Substitutions in a nanobody against an SgcJ/EcaC family oxidoreductase

The target was a bacterial SgcJ/EcaC family oxidoreductase: MAVEKLYDDAWNQGDAGMLSSFFTPDAVIINPHGEVVEGRDEFKDLMGSLFLSRFKGSIHESKILRIHFLQGGVAVVDGEATVTEMSEQGDRSVTVVRFTDVMVKDSGRWLISDTRAYVFAPNQQS

The starting nanobody, numbered sequentially along its chain, was: QVQLVESGGGLVQAEGSLRLSCLVSGDDFGYSLLGWYRQAPGKQREFVARINALGKAKYADSVRGRFTISKDNSKKTLYLQMGSLQPEDTAVYYCRLLSIRAYWGQGTQVTVSS

Predicted starting complex, target first:
Amino acid sequence: MAVEKLYDDAWNQGDAGMLSSFFTPDAVIINPHGEVVEGRDEFKDLMGSLFLSRFKGSIHESKILRIHFLQGGVAVVDGEATVTEMSEQGDRSVTVVRFTDVMVKDSGRWLISDTRAYVFAPNQQS
Amino acid sequence: QVQLVESGGGLVQAEGSLRLSCLVSGDDFGYSLLGWYRQAPGKQREFVARINALGKAKYADSVRGRFTISKDNSKKTLYLQMGSLQPEDTAVYYCRLLSIRAYWGQGTQVTVSS
């Protein structure tokens, strides 16, 4: 789906305005740490701050794993995203997260109404 | 570790003013999303104001025009100037720093008497 490529491009350009434009105005975003962002505007403000700091120069790459179309222009999209960061010391770190998006079709355009980013439990004995 | 300490709360008469401060220790003040929330007894915590890394502010409708959020990056301090206070503004006010995680202060009580 072309939306995931446009999302990656916006992230990789540090463009919080474009990135947030893929969401509905009242979208709810939950990150892998359980922090909740309410609304497109709060997400734009948050990502704008992160693109000046922790995510400055970071690379976001996503792939779609499954799309499940529901009635009435709603879809549930499962995917995987990889965020590559560089520390100030030049250390490279790679974070892999799963995501599930609820998308709604609005005026011919698919927008994210809800996103949940998460990680699966470790495959290690506890 | 990030710590936030609010101050400046107290008892004030209606139509009065208060200035809240939130001193942030630790890294990332200048690049974080900073905000004020409040909670009256028996109610859910509600958004009051936020200010982003570029200094752009946003306000809840209930306080727009009466409250002003600001920050001083050199002092790592977030401010909330509250004017035209009403009894409905009575609450514990919390500052929040948001990045990948959220950090909250302990809260400061604001009581507006009629």

All structures and outcomes here were computed, and none was checked by experiment.

The first candidate combined K58L, R96K and I100L and was about as good a predicted binder as the start, which remained the incumbent. Salt bridges to target D41 and E42 disappeared, while binder K56 formed one with target D45, perhaps compensating. Leucine at 100 kept the backbone hydrogen bond to target N31 and the packing against R54 and F55, but lost H33 and L50.

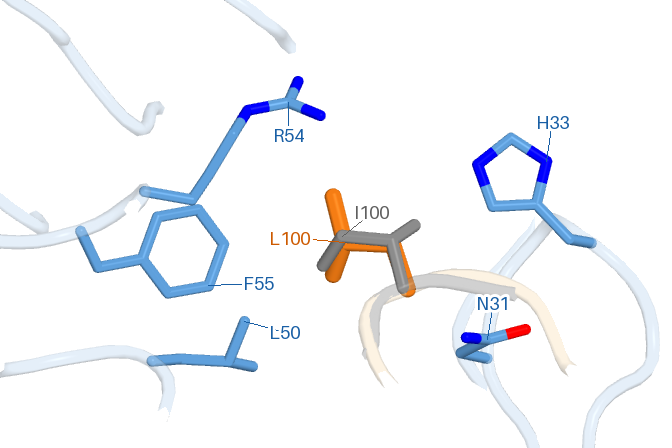
I100L is shown near target N31, H33, R54 and F55, with the old side chain gray, the new one orange and target residues blue. Here and below, any dashes link polar atoms that lie close in one sampled model; the text follows the consensus of the predictions, so the two can differ.

Y31F with A102V gave a far poorer predicted binder. The tyrosine had rested against target L52 and S53, and the alanine had made a backbone hydrogen bond to target E35. The candidate could not be placed reliably, so there were no new contacts to explain the loss.

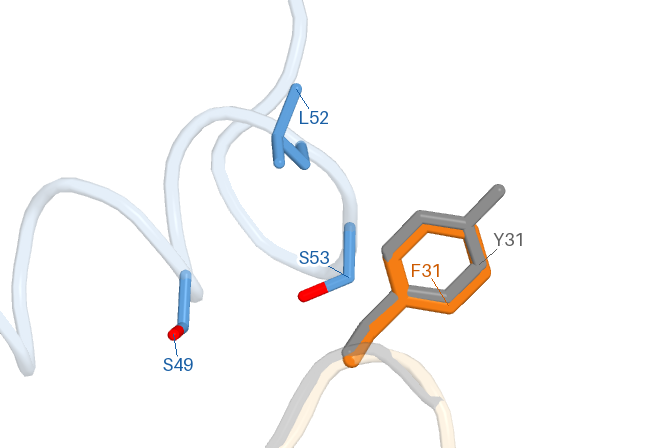
Y31F is shown beside target S49, L52 and S53.

Pairing Y31F with R50N also produced a much poorer predicted binder, again without a dependable structure. Binder R50 had lain against target E42 and formed a salt bridge with D45, which a short, neutral asparagine could not reproduce. Y31F was common to both losses but was never tried alone.

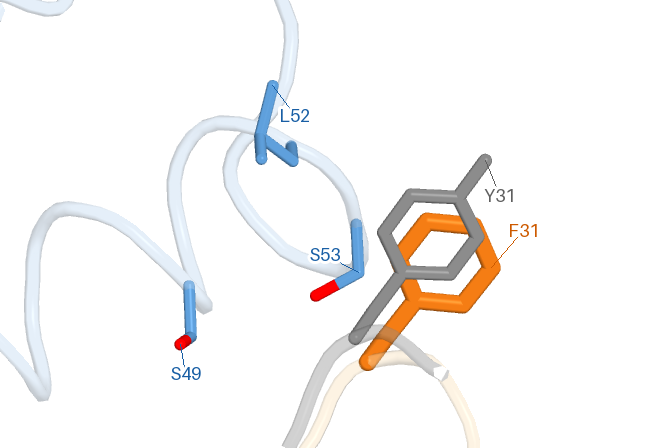
Target S49, L52 and S53 are drawn around Y31F.

Y31L and I100V made a better predicted binder, which became the incumbent. Leucine still met target L52 and S53, and valine retained all of isoleucine's target partners: N31, H33, L50, R54 and F55. The smaller hydrophobic side chains may have fitted more comfortably, but the unchanged contacts did not explain the gain.

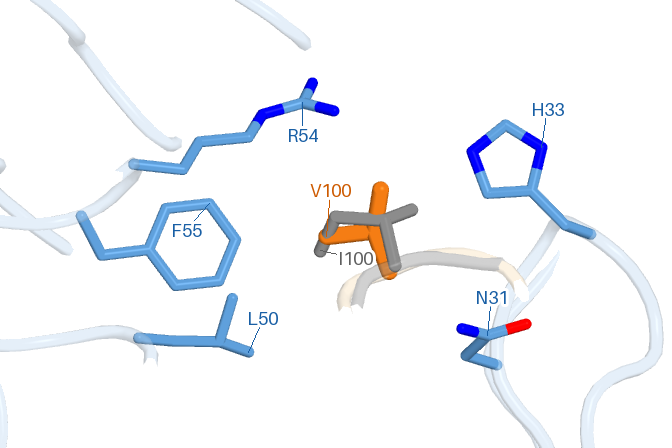
I100V is shown among target N31, H33, L50, R54 and F55.

Adding L54E and L98F yielded a better predicted binder again, and both were carried forward. Position 54 lost its contact with target L52, and phenylalanine only grazed target E42 and L46, where leucine had packed against L46. Binder R96 also lost its salt bridge. Meanwhile, backbone hydrogen bonding to target S49 passed from binder A53 to L31 and L33, so the benefit may have come from a reseating of the loops.

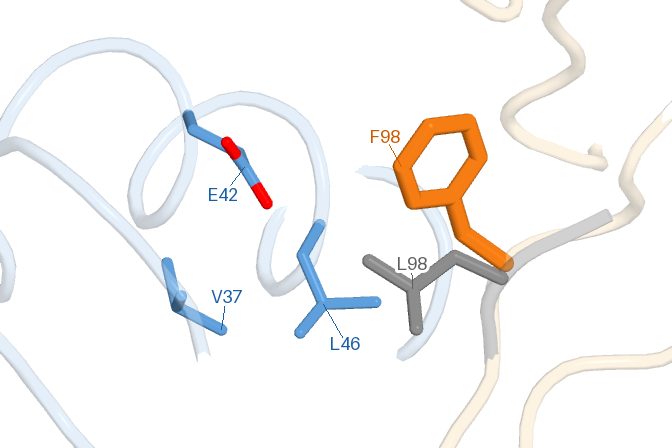
L98F appears with target V37, E42 and L46.

With L31Y and R50Y, the candidate was neither a better nor a poorer predicted binder, and the incumbent stayed. Tyrosine at 31 matched leucine's contacts. At 50 it exchanged the salt bridge to target D45 for a hydrogen bond and packing, while binder N52 also bonded to that aspartate. A large neutral hydrogen bond donor could apparently stand in for arginine.

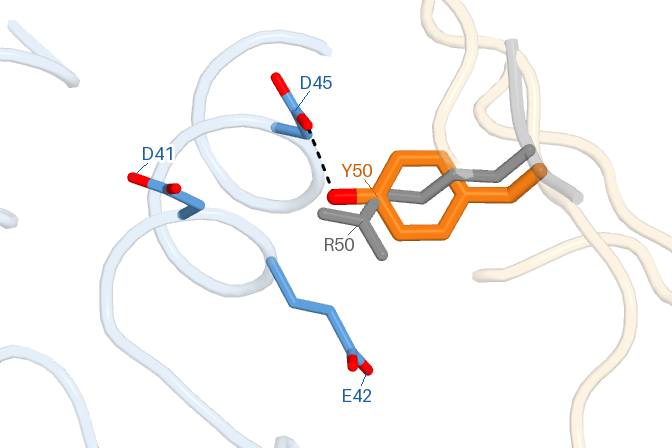
R50Y is shown facing target D41, E42 and D45.

L31Q, F98I and V100S resulted in a far poorer predicted binder. Glutamine kept the backbone bond to target S49 but lost L52, and isoleucine only brushed target L46. Serine kept the backbone bond to target N31 but replaced packing against R54 and F55 with a hydrogen bond to R54. Losing nonpolar contact at two sites probably outweighed that new bond.

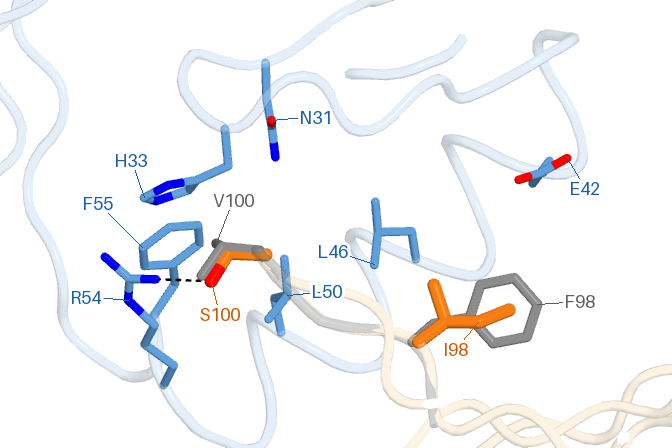
V100S and F98I are shown with target N31, L46, R54 and F55.

V100I plus R101Q left a comparable predicted binder and was not kept. The larger isoleucine added contacts with target H33 and L50, while glutamine stayed against H33 without arginine's hydrogen bond. The effects may have cancelled, or both may have been small.

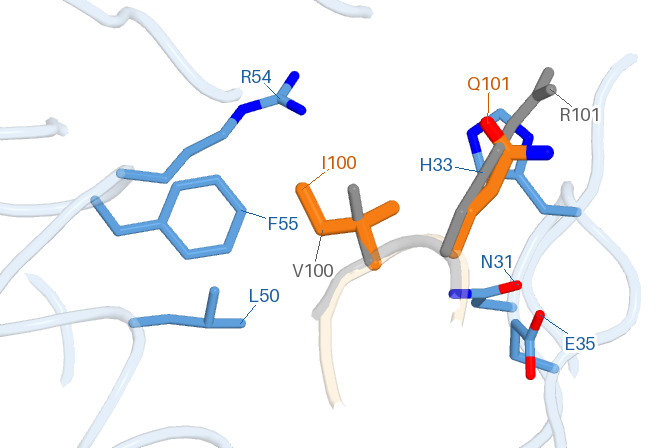
V100I and R101Q appear beside target H33, L50, R54 and F55.

The candidate carrying S32T, R50N and F98Y was a much poorer predicted binder. Positions 32 and 98 remained only lightly engaged, but asparagine at 50 lost target E42 and D45, and binder K58 lost its salt bridge to target D41. Disengagement from this acidic patch seemed the likeliest cause.

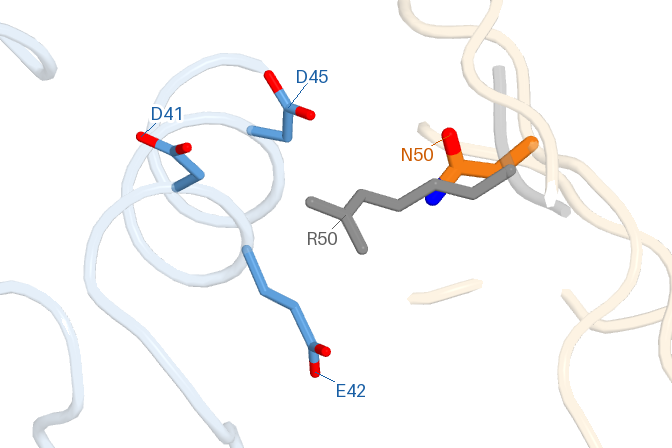
R50N is drawn with target D41, E42 and D45.

K58N and R101Q gave a roughly equivalent predicted binder, leaving the incumbent in place. Lysine's salt bridge to target D41 and arginine's hydrogen bond to target H33 both went, while binder N52 gained a bond to target D45. Glutamine still leaned on target H33, and neither lost interaction appeared essential.

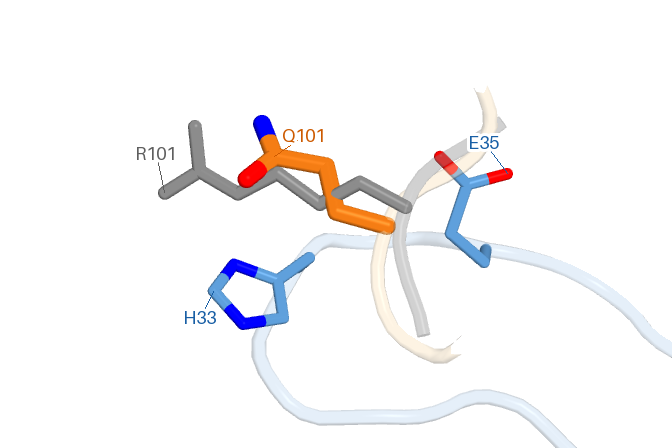
R101Q is shown next to target H33 and E35.

Together, L31Q, F98W and S99D made a far poorer predicted binder, with no trustworthy placement on the target. Binder S99 had sat at the edge of target L46 and L50, plausibly an unfavorable spot for a negative charge. The polar glutamine or bulky tryptophan could also have contributed.

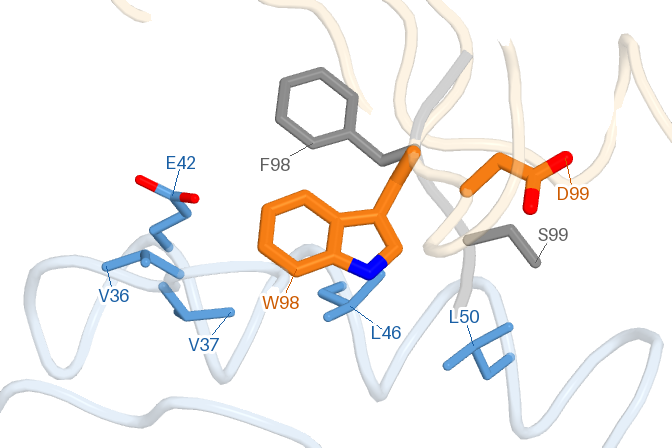
F98W and S99D are overlaid on the earlier design's pose near target V36, E42, L46 and L50.

K58R, V100F and A102T produced a much poorer predicted binder. Arginine formed salt bridges to both target D41 and D45, phenylalanine added packing against target N31 and H33, and threonine added a hydrogen bond to target E35. These contacts did not account for the drop, and showed that a busier interface need not be a better one.

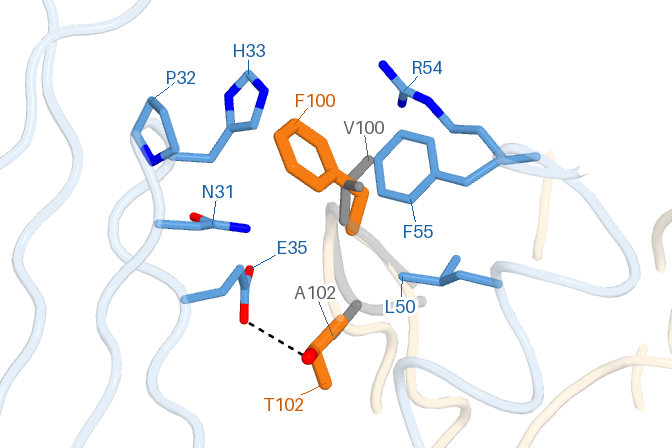
V100F and A102T are shown with target N31, H33, E35, R54 and F55.

Combining K58Q, R101Y and A102T gave a poorer predicted binder. Glutamine gave up the salt bridge to target D41, tyrosine preserved arginine's interactions with target H33, and threonine again bonded to target E35. Since that salt bridge had been dispensable before, suspicion fell on the branched threonine, though it was not isolated.

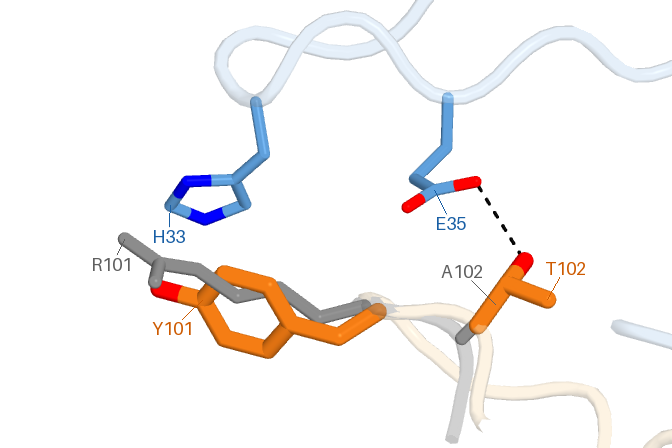
R101Y and A102T appear alongside target H33 and E35.

The L31W and V100A candidate was a far poorer predicted binder, and its position on the target was uncertain. Alanine may have been too small to cover target R54 and F55 as valine had, or tryptophan too large for leucine's place beside target L52.

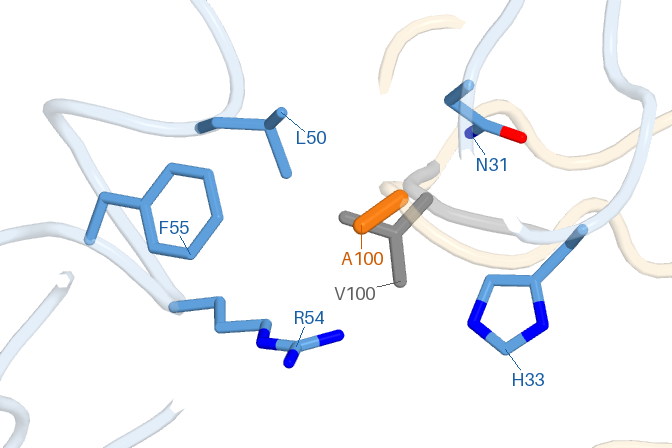
V100A is drawn among target N31, H33, L50, R54 and F55.

L31M, R50L and R101L likewise led to a much poorer predicted binder with no reliable complex. Leucine at 50 could offer target D45 neither a charge nor a side-chain hydrogen bond, a plausible cause that could not be separated from the other substitutions.

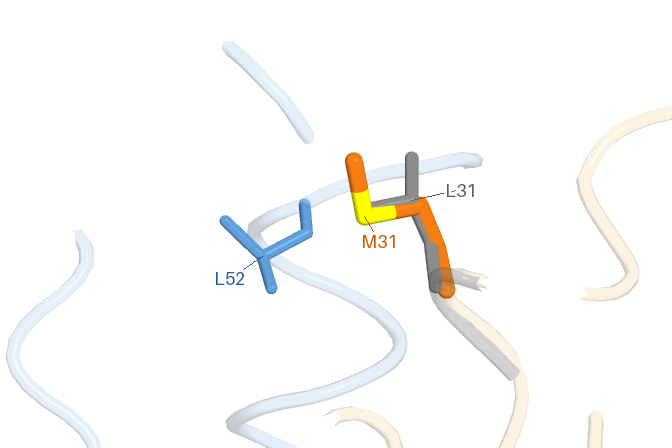
L31M is shown beside target L52.

S32H with L33I made a poorer predicted binder. Histidine, like serine, only skimmed target S49. Isoleucine touched target D45 and S49 but lacked leucine's contact with L46 and its backbone bond to S49, and binder K58 lost its salt bridge. Branching closer to the backbone may have suited this target helix less well.

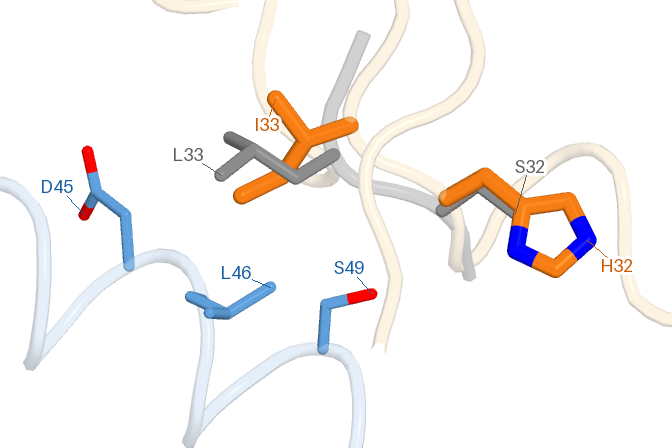
L33I and S32H are shown against target D45, L46 and S49.

With L31E and A102G, the nanobody became a far poorer predicted binder and had no convincing placement. Glutamate put a charge where leucine had met target L52, and glycine may have loosened the backbone that bonded to target E35.

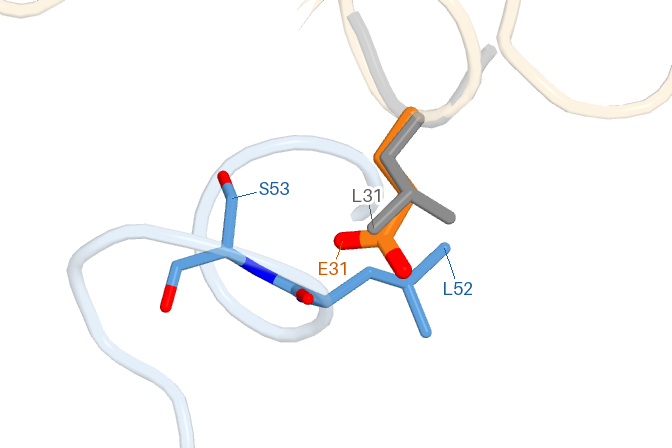
L31E is overlaid on the earlier design's pose beside target L52 and S53.

G30A, F98R and R101L gave a better predicted binder and a new incumbent. Where phenylalanine had made only glancing contact, arginine lay against target L46 and hydrogen bonded to the backbone of V36, a role suited to its long chain and polar tip. Leucine kept the packing against target H33 without the hydrogen bond, and position 30 still had no lasting contact. Binder N52 re-engaged target D45 and binder R96 regained target E42, although binder L33 lost its bond to target S49. The contacts pointed toward F98R, but the gain belonged to the three substitutions together.

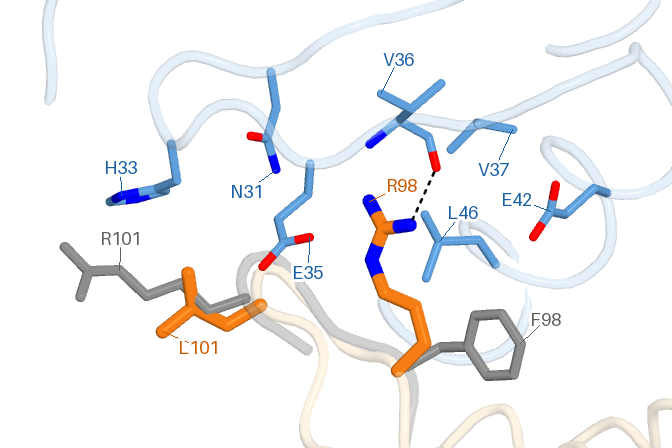
F98R and R101L are shown with target H33, V36, E42 and L46.

That candidate was the best overall and a far better predicted binder than the start. It carried G30A, Y31L, L54E, L98R, I100V and R101L, and its interface was modelled with confidence: QVQLVESGGGLVQAEGSLRLSCLVSGDDFALSLLGWYRQAPGKQREFVARINAEGKAKYADSVRGRFTISKDNSKKTLYLQMGSLQPEDTAVYYCRLRSVLAYWGQGTQVTVSS

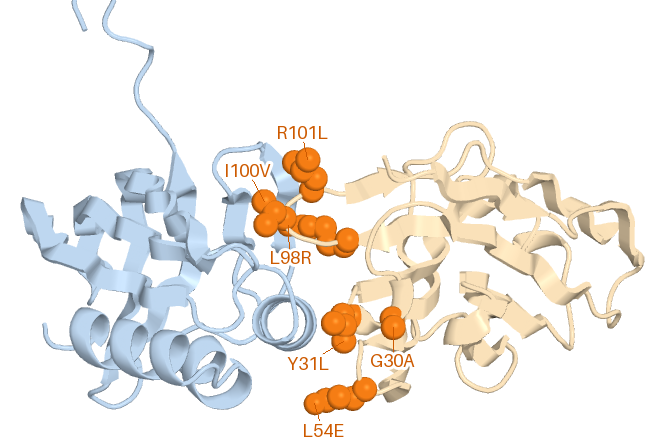
The whole final complex is shown with the target pale blue, the binder pale orange and the side chains that differ from the start as orange spheres.

Because substitutions always came in groups, the preferences at single positions remained inferences. Opposite the target's acidic helix, the predictions favored positive charges and hydrogen bond donors: binder R50 and N52 at target D45, and binder R96 at target E42. Tyrosine was tolerated at 50, and the salt bridges from binder K58 and R96 could be spared in some backgrounds.

Elsewhere they favored moderately sized hydrophobic side chains: leucine at binder 31 against target L52, leucine at 33 against target D45 and L46, and valine or a similar aliphatic residue at 100 against target R54 and F55. The best design used arginine at 98 to reach target V36 and L46, while at 101, covering target H33 seemed to matter more than hydrogen bonding to it. Binder positions 100 and 102 supplied backbone bonds to target N31 and E35, with alanine preferred at 102.

The predictions disfavored candidates with asparagine or leucine at binder 50, serine, alanine or phenylalanine at 100, or any tested replacement at 32, 33, 99 or 102. At 31, everything tried other than leucine and tyrosine appeared only in far poorer predicted binders, including phenylalanine and methionine, so hydrophobicity alone was not a safe guide.